Varying a nanobody against a Helotiales ubiquitin-like protein

The target is a ubiquitin-like domain-containing protein from Helotiales.

Target sequence: MRSPNPDPQTPTPAPRENKPEFGTGNGADTGKPKTVSITVVDQRGDEITFKIKRAKPMLKIMEAFCQHKEIGDISNVRFLYDGIRIDKEHTADSLEMDIEARIDAFLEQQGGGH

Starting nanobody, numbered sequentially along the chain: EVQLLESGGGEVQPGGSLRLSCAASGFTKPVIISSWYRQAPGKQREWVSTIDSGGSNYYAESVKGRFTISRDNAKNTLYLQMSSLRAEDTAVYYCAKGEGPDDDDLTFFRRYWGQGTLVTVKP

Structure prediction before any mutation:
């Protein structure tokens, strides 16, 4: 770690901070976040966090979760957002996620042997 | 090694204000997301606010208009200015920062957490 290195980077002023209009105003559409941070939590409470573009299918999250957990069959896991089952073609946009979202994963092989 | 150290918590009356700070060190890759979370006793950790790598700010509905997230890159410090505090804001507040590449379609990112700073809003 270079102790003073981050300090010579003059903080770029937040880009105009979207000059939030006091009261009602037009600040609503400076851009939805292009990406979301999704935390997938399994029944044991283990968490895996992803960043994904809002328009990408949730299948990408499902595949990445299964690969990380060494689950060979994606159909063995149910993914829920706000209590509703996620389909593989859903996106963060279609699910209306904010920049931070939680997905619950339920593994159907819980009682299977090791 | 990554270290995040929160400070600025304390006791305050309803309607009061506090400013939380999170001093960061030890990151070797770009920080792509910086967030505040909070956890009241016996409850799940709750997202409060996020600033992304481009400097855009985001807030949970329960704190919009009352809390402001900001950062000082020269000091490697994240801030949360809290105003109009209410009893339900009582919690341990945690700084969280995610490290990783910023341009991929899908990225695992490593999230680091501070140890928290307690905010108590007395009735």
């Amino acid at each position: 770690m270079r102790s003073p290195n981050p300090d010579p980077q003059t903080p770029t002023p937040a880009p105009r901070e979207n000059k939030p209009e006091f009261g009602t105003g037009n600040g609503a559409d400076t851009g939805k976040p292009k990406t979301v941070s999704i935390t997938v939590v399994d029944q044991r409470g283990d968490e895996i966090t992803f960043k994904i573009k809002r328009a990408k299918p949730m299948l990408k999250i499902m595949e990445a979760f299964c690969q990380h957990k060494e689950i060979g069959d994606i159909s063995n896991v149910r993914f829920l957002y706000d209590g509703i089952r996620i389909d593989k073609e859903h996106t963060a946009d279609s699910l209306e996620m904010d920049i931070e979202a939680r997905i619950d994963a339920f593994l159907e092989q819980q009682g299977g042997g090791h | 090694e990554v270290q995040l150290l929160e400070s600025g918590g304390g006791e305050v009356q309803p309607g009061g204000s506090l400013r939380l700070s999170c001093a960061a060190s030890g990151f070797t890759k770009p920080v792509i997301i910086s967030s505040w979370y909070r956890q009241a006793p016996g409850k799940q950790r709750e997202w409060v606010s996020t600033i992304d790598s481009g400097g855009s700010n985001y807030y949970a509905e329960s704190v919009k208009g009352r809390f402001t997230i900001s950062r000082d890159n020269a000091k490697n410090t994240l801030y949360l200015q809290m105003s109009s505090l209410r009893a339900e804001d009582t919690a341990v507040y945690y700084c969280a920062k995610g490290e990783g590449p910023d341009d991929d379609d899908l990225t695992f990112f490593r999230r680091y957490w501070g140890q928290g700073t307690l905010v108590t809003v007395k009735p």

Every structure and effect described here is a model's prediction, untested by experiment.

Q: With the starting nanobody as the baseline, what does S35Y + L106Y do?

A: The predicted effect is negative. In the baseline, S35 in CDR1 hydrogen-bonds to the target's E100, and L106 in CDR3 rests against target F50, I52 and K60. The mutant cannot be placed reliably, so its contacts are unknown. A tyrosine may be too bulky for the serine's spot, but this pair cannot separate the two mutations.

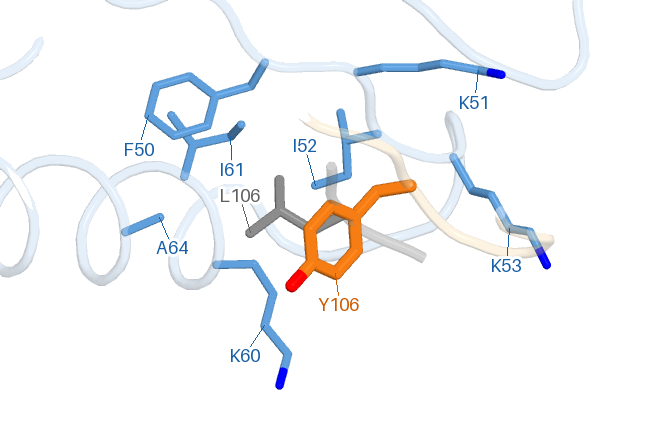
L106Y overlaid on the baseline pose, with the old side chain in gray, the new one in orange and target residues, including F50, I52 and K60, in blue. Dashes in these pictures mark polar contacts in a single prediction; only those that persist from model to model count as bonds in the text.

Q: How does Y59K + F109K fare?

A: It also has a negative predicted effect. Y59 in CDR2 only grazes target D98, whereas F109 in CDR3 lies against target S37, T49, F50 and K51 and pairs its backbone with T49. No dependable pose emerges for the mutant. One plausible cost is trading a hydrophobic side chain for a positive charge beside the target's K51.

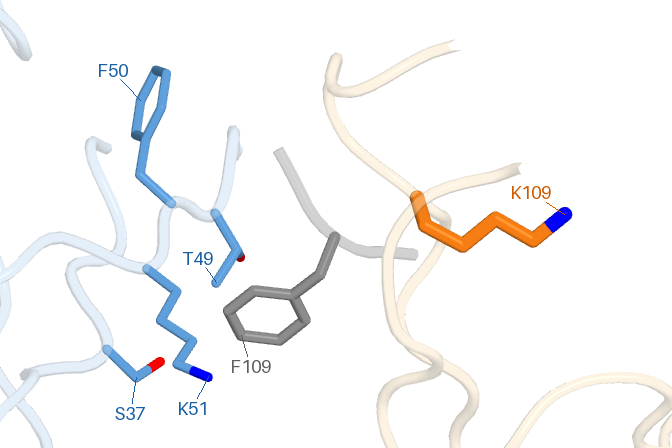
F109K overlaid on the baseline pose, with target S37, T49, F50 and K51.

Q: What happens with G54I + D102W?

A: The prediction is negative. G54 in CDR2 has no lasting contact with the target, while D102 in CDR3 holds target K51 through a salt bridge and a backbone hydrogen bond. Tryptophan cannot form that bridge, and replacing glycine may strain CDR2. With the mutant's pose uncertain, either could be responsible.

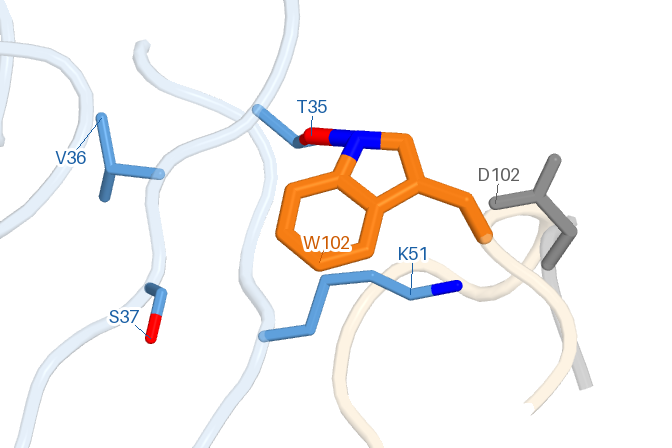
D102W with target T35, V36, S37 and K51.

Q: What about I32E + T107D?

A: This pair comes out negative in the prediction. Both positions meet target K51: I32 in CDR1 leans on it, and T107 in CDR3 bonds to it backbone to backbone. Acids near a lysine might look attractive, yet the mutant has no trustworthy pose. Charged groups are costly to strip of water, which may outweigh any attraction here.

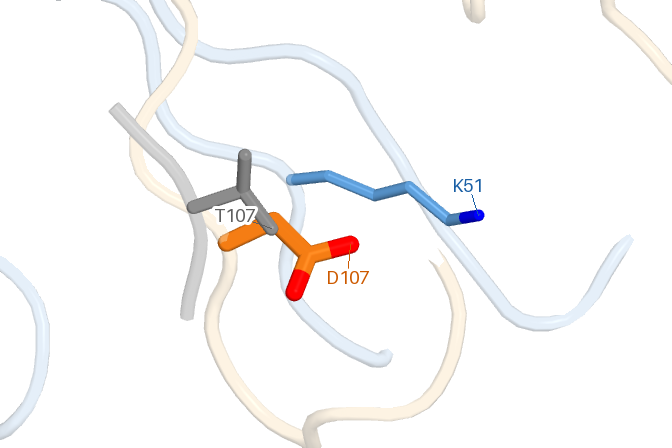
T107D with target K51.

Q: How does I33K + D52F compare with the baseline?

A: The predicted effect is negative, so the start remains the baseline. I33 in CDR1 only brushes target S37 and E100, and D52 in CDR2 is similarly loose against target I99. These light contacts do not explain the result, and the mutant offers no reliable structure to inspect.

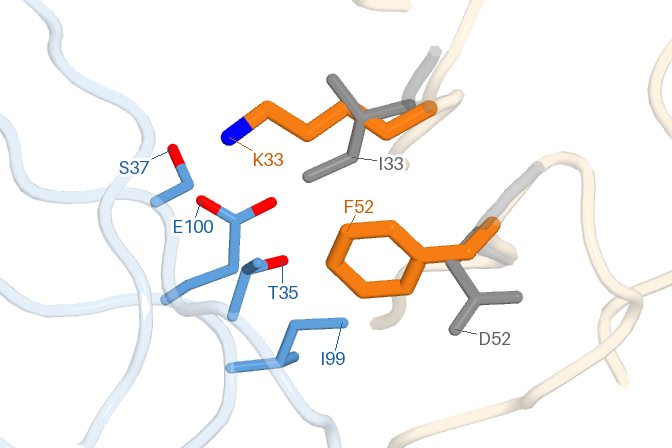
I33K + D52F overlaid on the baseline pose, with target T35, S37, I99 and E100.

Q: What does F109I do on its own?

A: Its predicted effect is strongly positive, and this mutant becomes the baseline. Isoleucine keeps the backbone hydrogen bond with target T49 and the packing against T49, F50 and K51, giving up target S37. The pose shifts, and the nanobody's I33 and Y37 now press against target E100. A smaller, beta-branched hydrophobic residue suits an extended backbone and may let the surfaces settle together more closely.

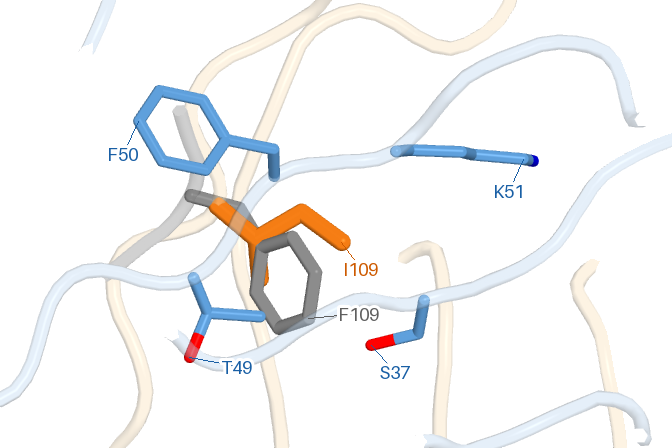
F109I with target S37, T49, F50 and K51, the previous binder overlaid on the new pose.

Q: From this baseline, what comes of D102L + I109L?

A: A large negative effect is predicted. D102L removes a salt bridge to target K51, and I109L reshapes the side chain lying on target T49, F50 and K51. The mutant finds no convincing pose. Leucine is hydrophobic like isoleucine but branches farther from the backbone, so shape, the lost charge or both may matter.

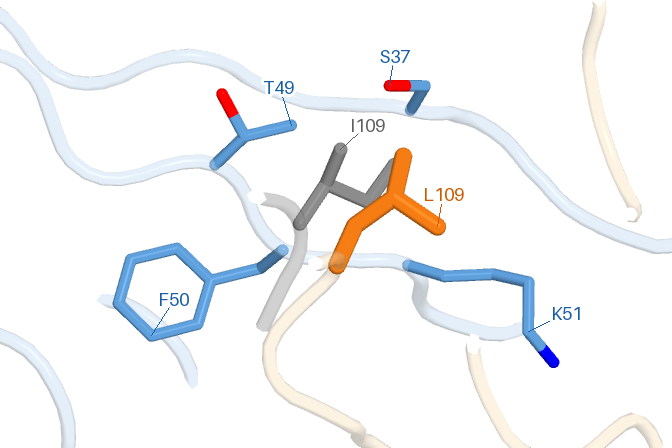
I109L with target S37, T49, F50 and K51.

Q: What is the effect of R111A?

A: It is predicted to be strongly negative. R111 in CDR3 hydrogen-bonds to target S37 and forms a salt bridge with target E100. Alanine can do neither, and the mutant's placement becomes uncertain. Its methyl group is probably too small to offer another contact in exchange.

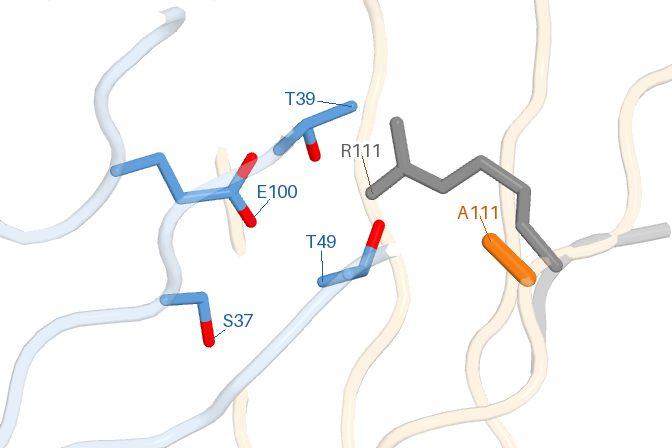
R111A with target S37, T39, T49 and E100.

Q: How does T50Q + D105W turn out?

A: The prediction is strongly negative. T50 in CDR2 sits against target I99 and hydrogen-bonds to E100, whereas glutamine makes no stable contact. In CDR3, D105 loses its salt bridge to target K56, and the tryptophan instead lies on target K56 and K60, pairing its backbone with K53. The nanobody adopts a different pose, and the new contacts apparently fail to repay the losses.

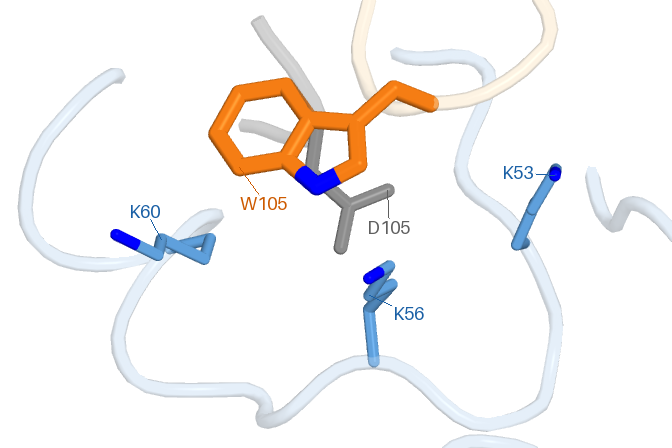
D105W with target K53, K56 and K60.

Q: What does L106Y + T107S do?

A: The predicted effect is about neutral, and the baseline stays. Tyrosine keeps target F50 and K60 but exchanges I52 for I61 and A64. Serine preserves the backbone pairing with target K51, and the nanobody's D102 gains a backbone hydrogen bond to that lysine. Since Y106 is tolerated here, S35Y looks the likelier problem in the first mutant, although the backgrounds differ.

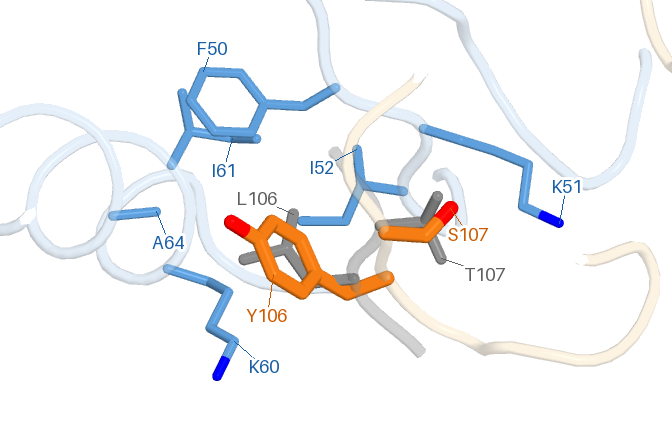
L106Y + T107S with target F50, K51, I52, K60, I61 and A64.

Q: And T50S + R111H?

A: Here the predicted effect is large and negative. Serine hardly reaches target I99 and E100, losing threonine's packing and hydrogen bond. Histidine touches target T49 in place of arginine's bonds to S37 and E100, and the pose shifts. Loosening the hold on E100 from both positions may be the cause, but neither mutation is isolated.

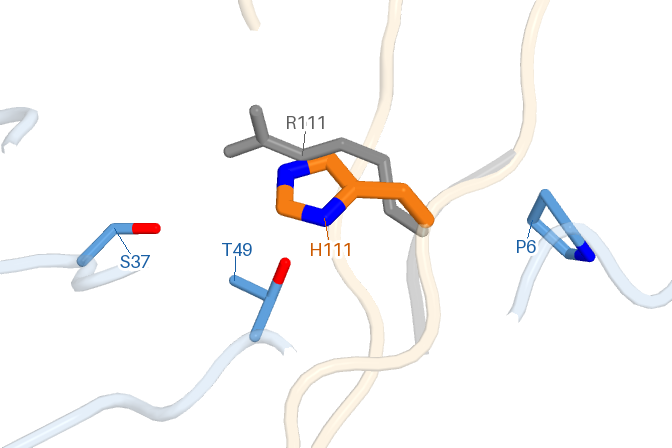
R111H with target P6, S37 and T49, the previous binder overlaid on the new pose.

Q: What follows from I33R?

A: The prediction is essentially neutral, so the mutation is not kept. Isoleucine's contact with target E100 gives way to hydrogen bonds with target T35 and S37 and packing against I99. As the pose shifts, however, the nanobody's D102 loses its salt bridge to target K51, and R111 loses its hydrogen bond to target S37. The gains and losses seem to cancel.

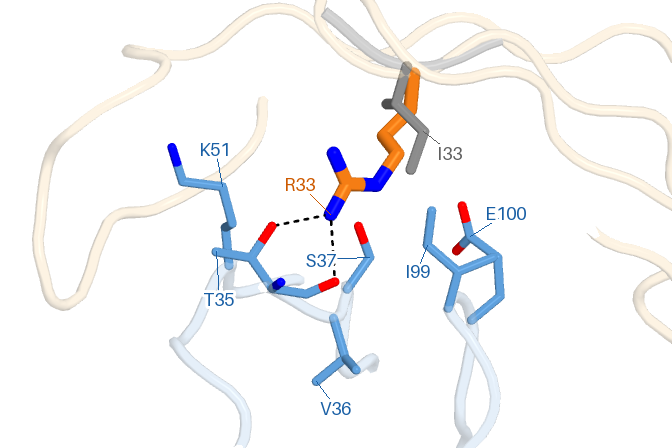
I33R with target T35, S37, K51, I99 and E100, the previous binder overlaid on the new pose.

Q: How does Y58R + F108E fare?

A: The predicted effect is positive, and both mutations join the baseline. Y58 in CDR2 lies against target P33 and I99; arginine keeps I99, touches G31 and forms salt bridges with target D29 and D98. In CDR3, glutamate retains phenylalanine's contacts with target I48 and F50 and turns the contact with H68 into a hydrogen bond.

The pose shifts too, bringing the nanobody's D52 against target I99 and N57 into backbone hydrogen bonding with target T30. A positive charge between acidic residues is an appealing explanation, though the credit belongs to the pair.

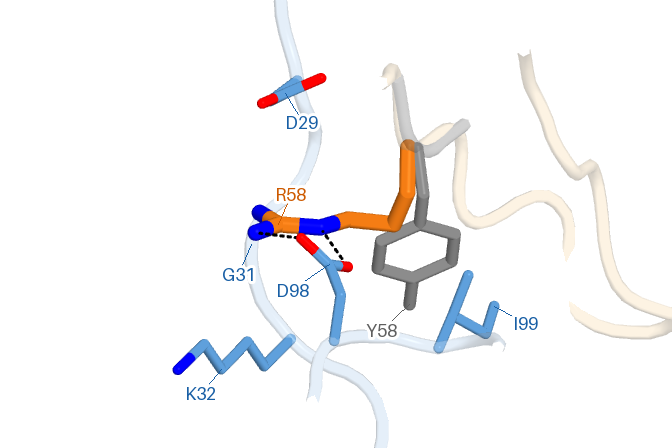
Y58R with target D29, G31, K32, D98 and I99, the previous binder overlaid on the new pose.

Q: What happens with D105Q + R111V?

A: A positive effect is predicted, making this the new baseline. Glutamine only skims target K51 and K53, giving up aspartate's salt bridges to K53 and K56. Valine rests on target T49 instead of bonding to S37 and E100. The nanobody's D102 also loses its bridge to target K51.

Those local changes do not explain the gain, but the shifted pose may. Although some packing on target T30 and G31 is lost, the nanobody's R58 now presses on target D29, Y59 meets target A28, and G65 pairs its backbone with target G27. In this setting, arginine at 111 is dispensable.

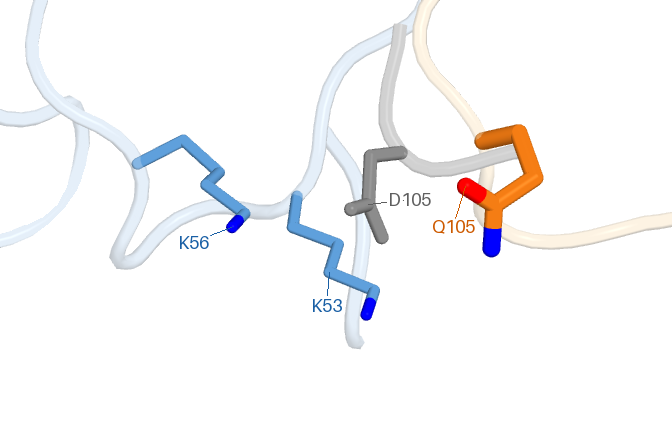
D105Q with target K53 and K56.

Q: What does D103E + I109Q do?

A: Its predicted effect is strongly negative. D103 in CDR3 now supplies a salt bridge and a backbone hydrogen bond to target K51, while I109 lies on target T49 and pairs with its backbone. The mutant cannot be positioned with confidence. A longer acid may misalign the bridge, and polar glutamine may be a poor substitute for compact, hydrophobic isoleucine.

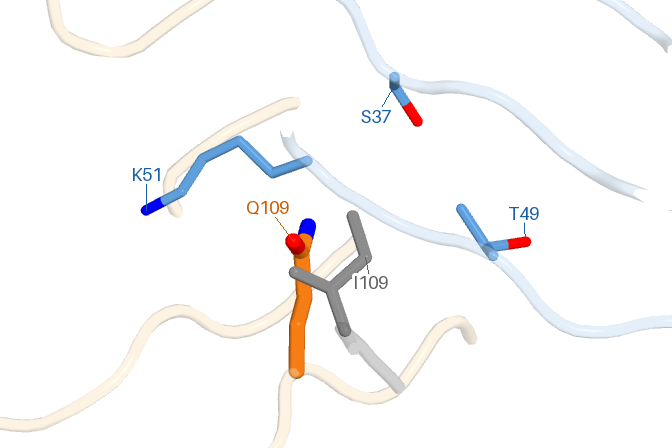
I109Q overlaid on the baseline pose, with target S37, T49 and K51.

Q: What about D52G?

A: The prediction shows a large negative effect. D52 sits against target I99, which glycine scarcely reaches. The pose shifts, and the nanobody's S35 and Y37 lose their hydrogen bonds to target E100. New contacts, from S56 to target I99, R58 to target E100 and I109 to target F50, do not compensate. The aspartate may help hold CDR2 so that the surrounding residues line up.

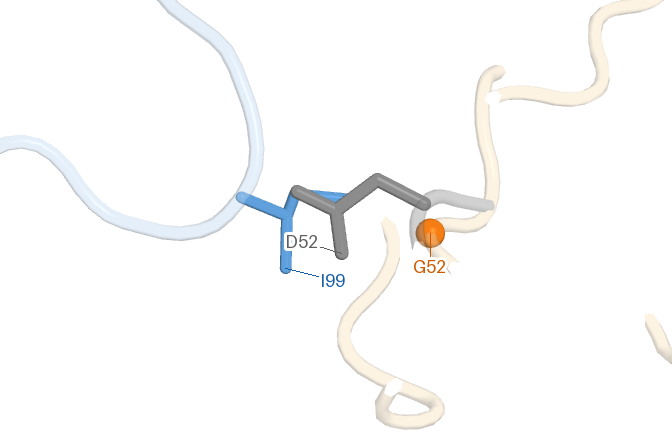
D52G with target I99, the previous binder overlaid on the new pose.

The best design overall carries Y58R + D105Q + F108E + F109I + R111V. Relative to the start, the predicted effect is strongly positive, and the interface is modelled with confidence.

Final sequence: EVQLLESGGGEVQPGGSLRLSCAASGFTKPVIISSWYRQAPGKQREWVSTIDSGGSNRYAESVKGRFTISRDNAKNTLYLQMSSLRAEDTAVYYCAKGEGPDDDQLTEIRVYWGQGTLVTVKP

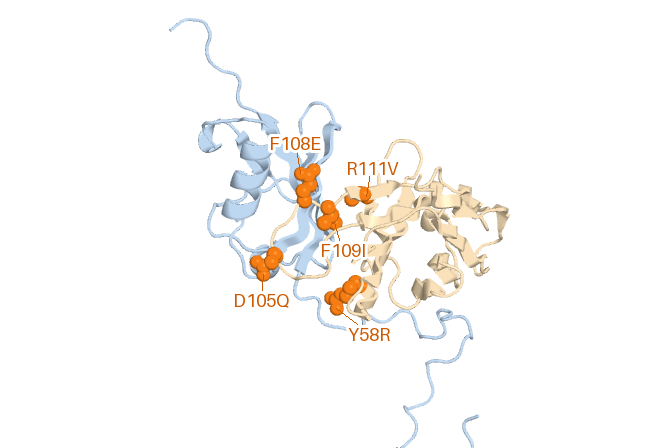
The final complex, with the target in pale blue, the nanobody in pale orange and the side chains that differ from the start as orange spheres.

So what does this target want from a binder? The predictions favor a CDR3 that runs along the target's T49 to K51 strand, with backbone hydrogen bonds from nanobody positions 107 and 109. Isoleucine at 109 is the clearest single gain. Around it, they favor a leucine or tyrosine at 106 against target F50 and an acidic residue within reach of target K51. The best design also has glutamate at 108 bonding to target H68 and valine at 111 on target T49, though each arrives with a partner mutation.

The other anchor is target D98 to E100. Here the predictions favor keeping the hydroxyls of nanobody S35, Y37 and T50 directed at E100, with W47 and D52 against I99. Arginine at 58 suits the acidic target D29 and D98, while CDR2 and the framework hold the target's loop from P20 to P33.

The predictions argue against cutting position 52 to glycine or 111 to alanine. Less firmly, since the evidence comes from paired mutations, they also disfavor bulk at 35, replacing T50, acids at 32 and 107, and lysine, glutamine or even leucine at 109.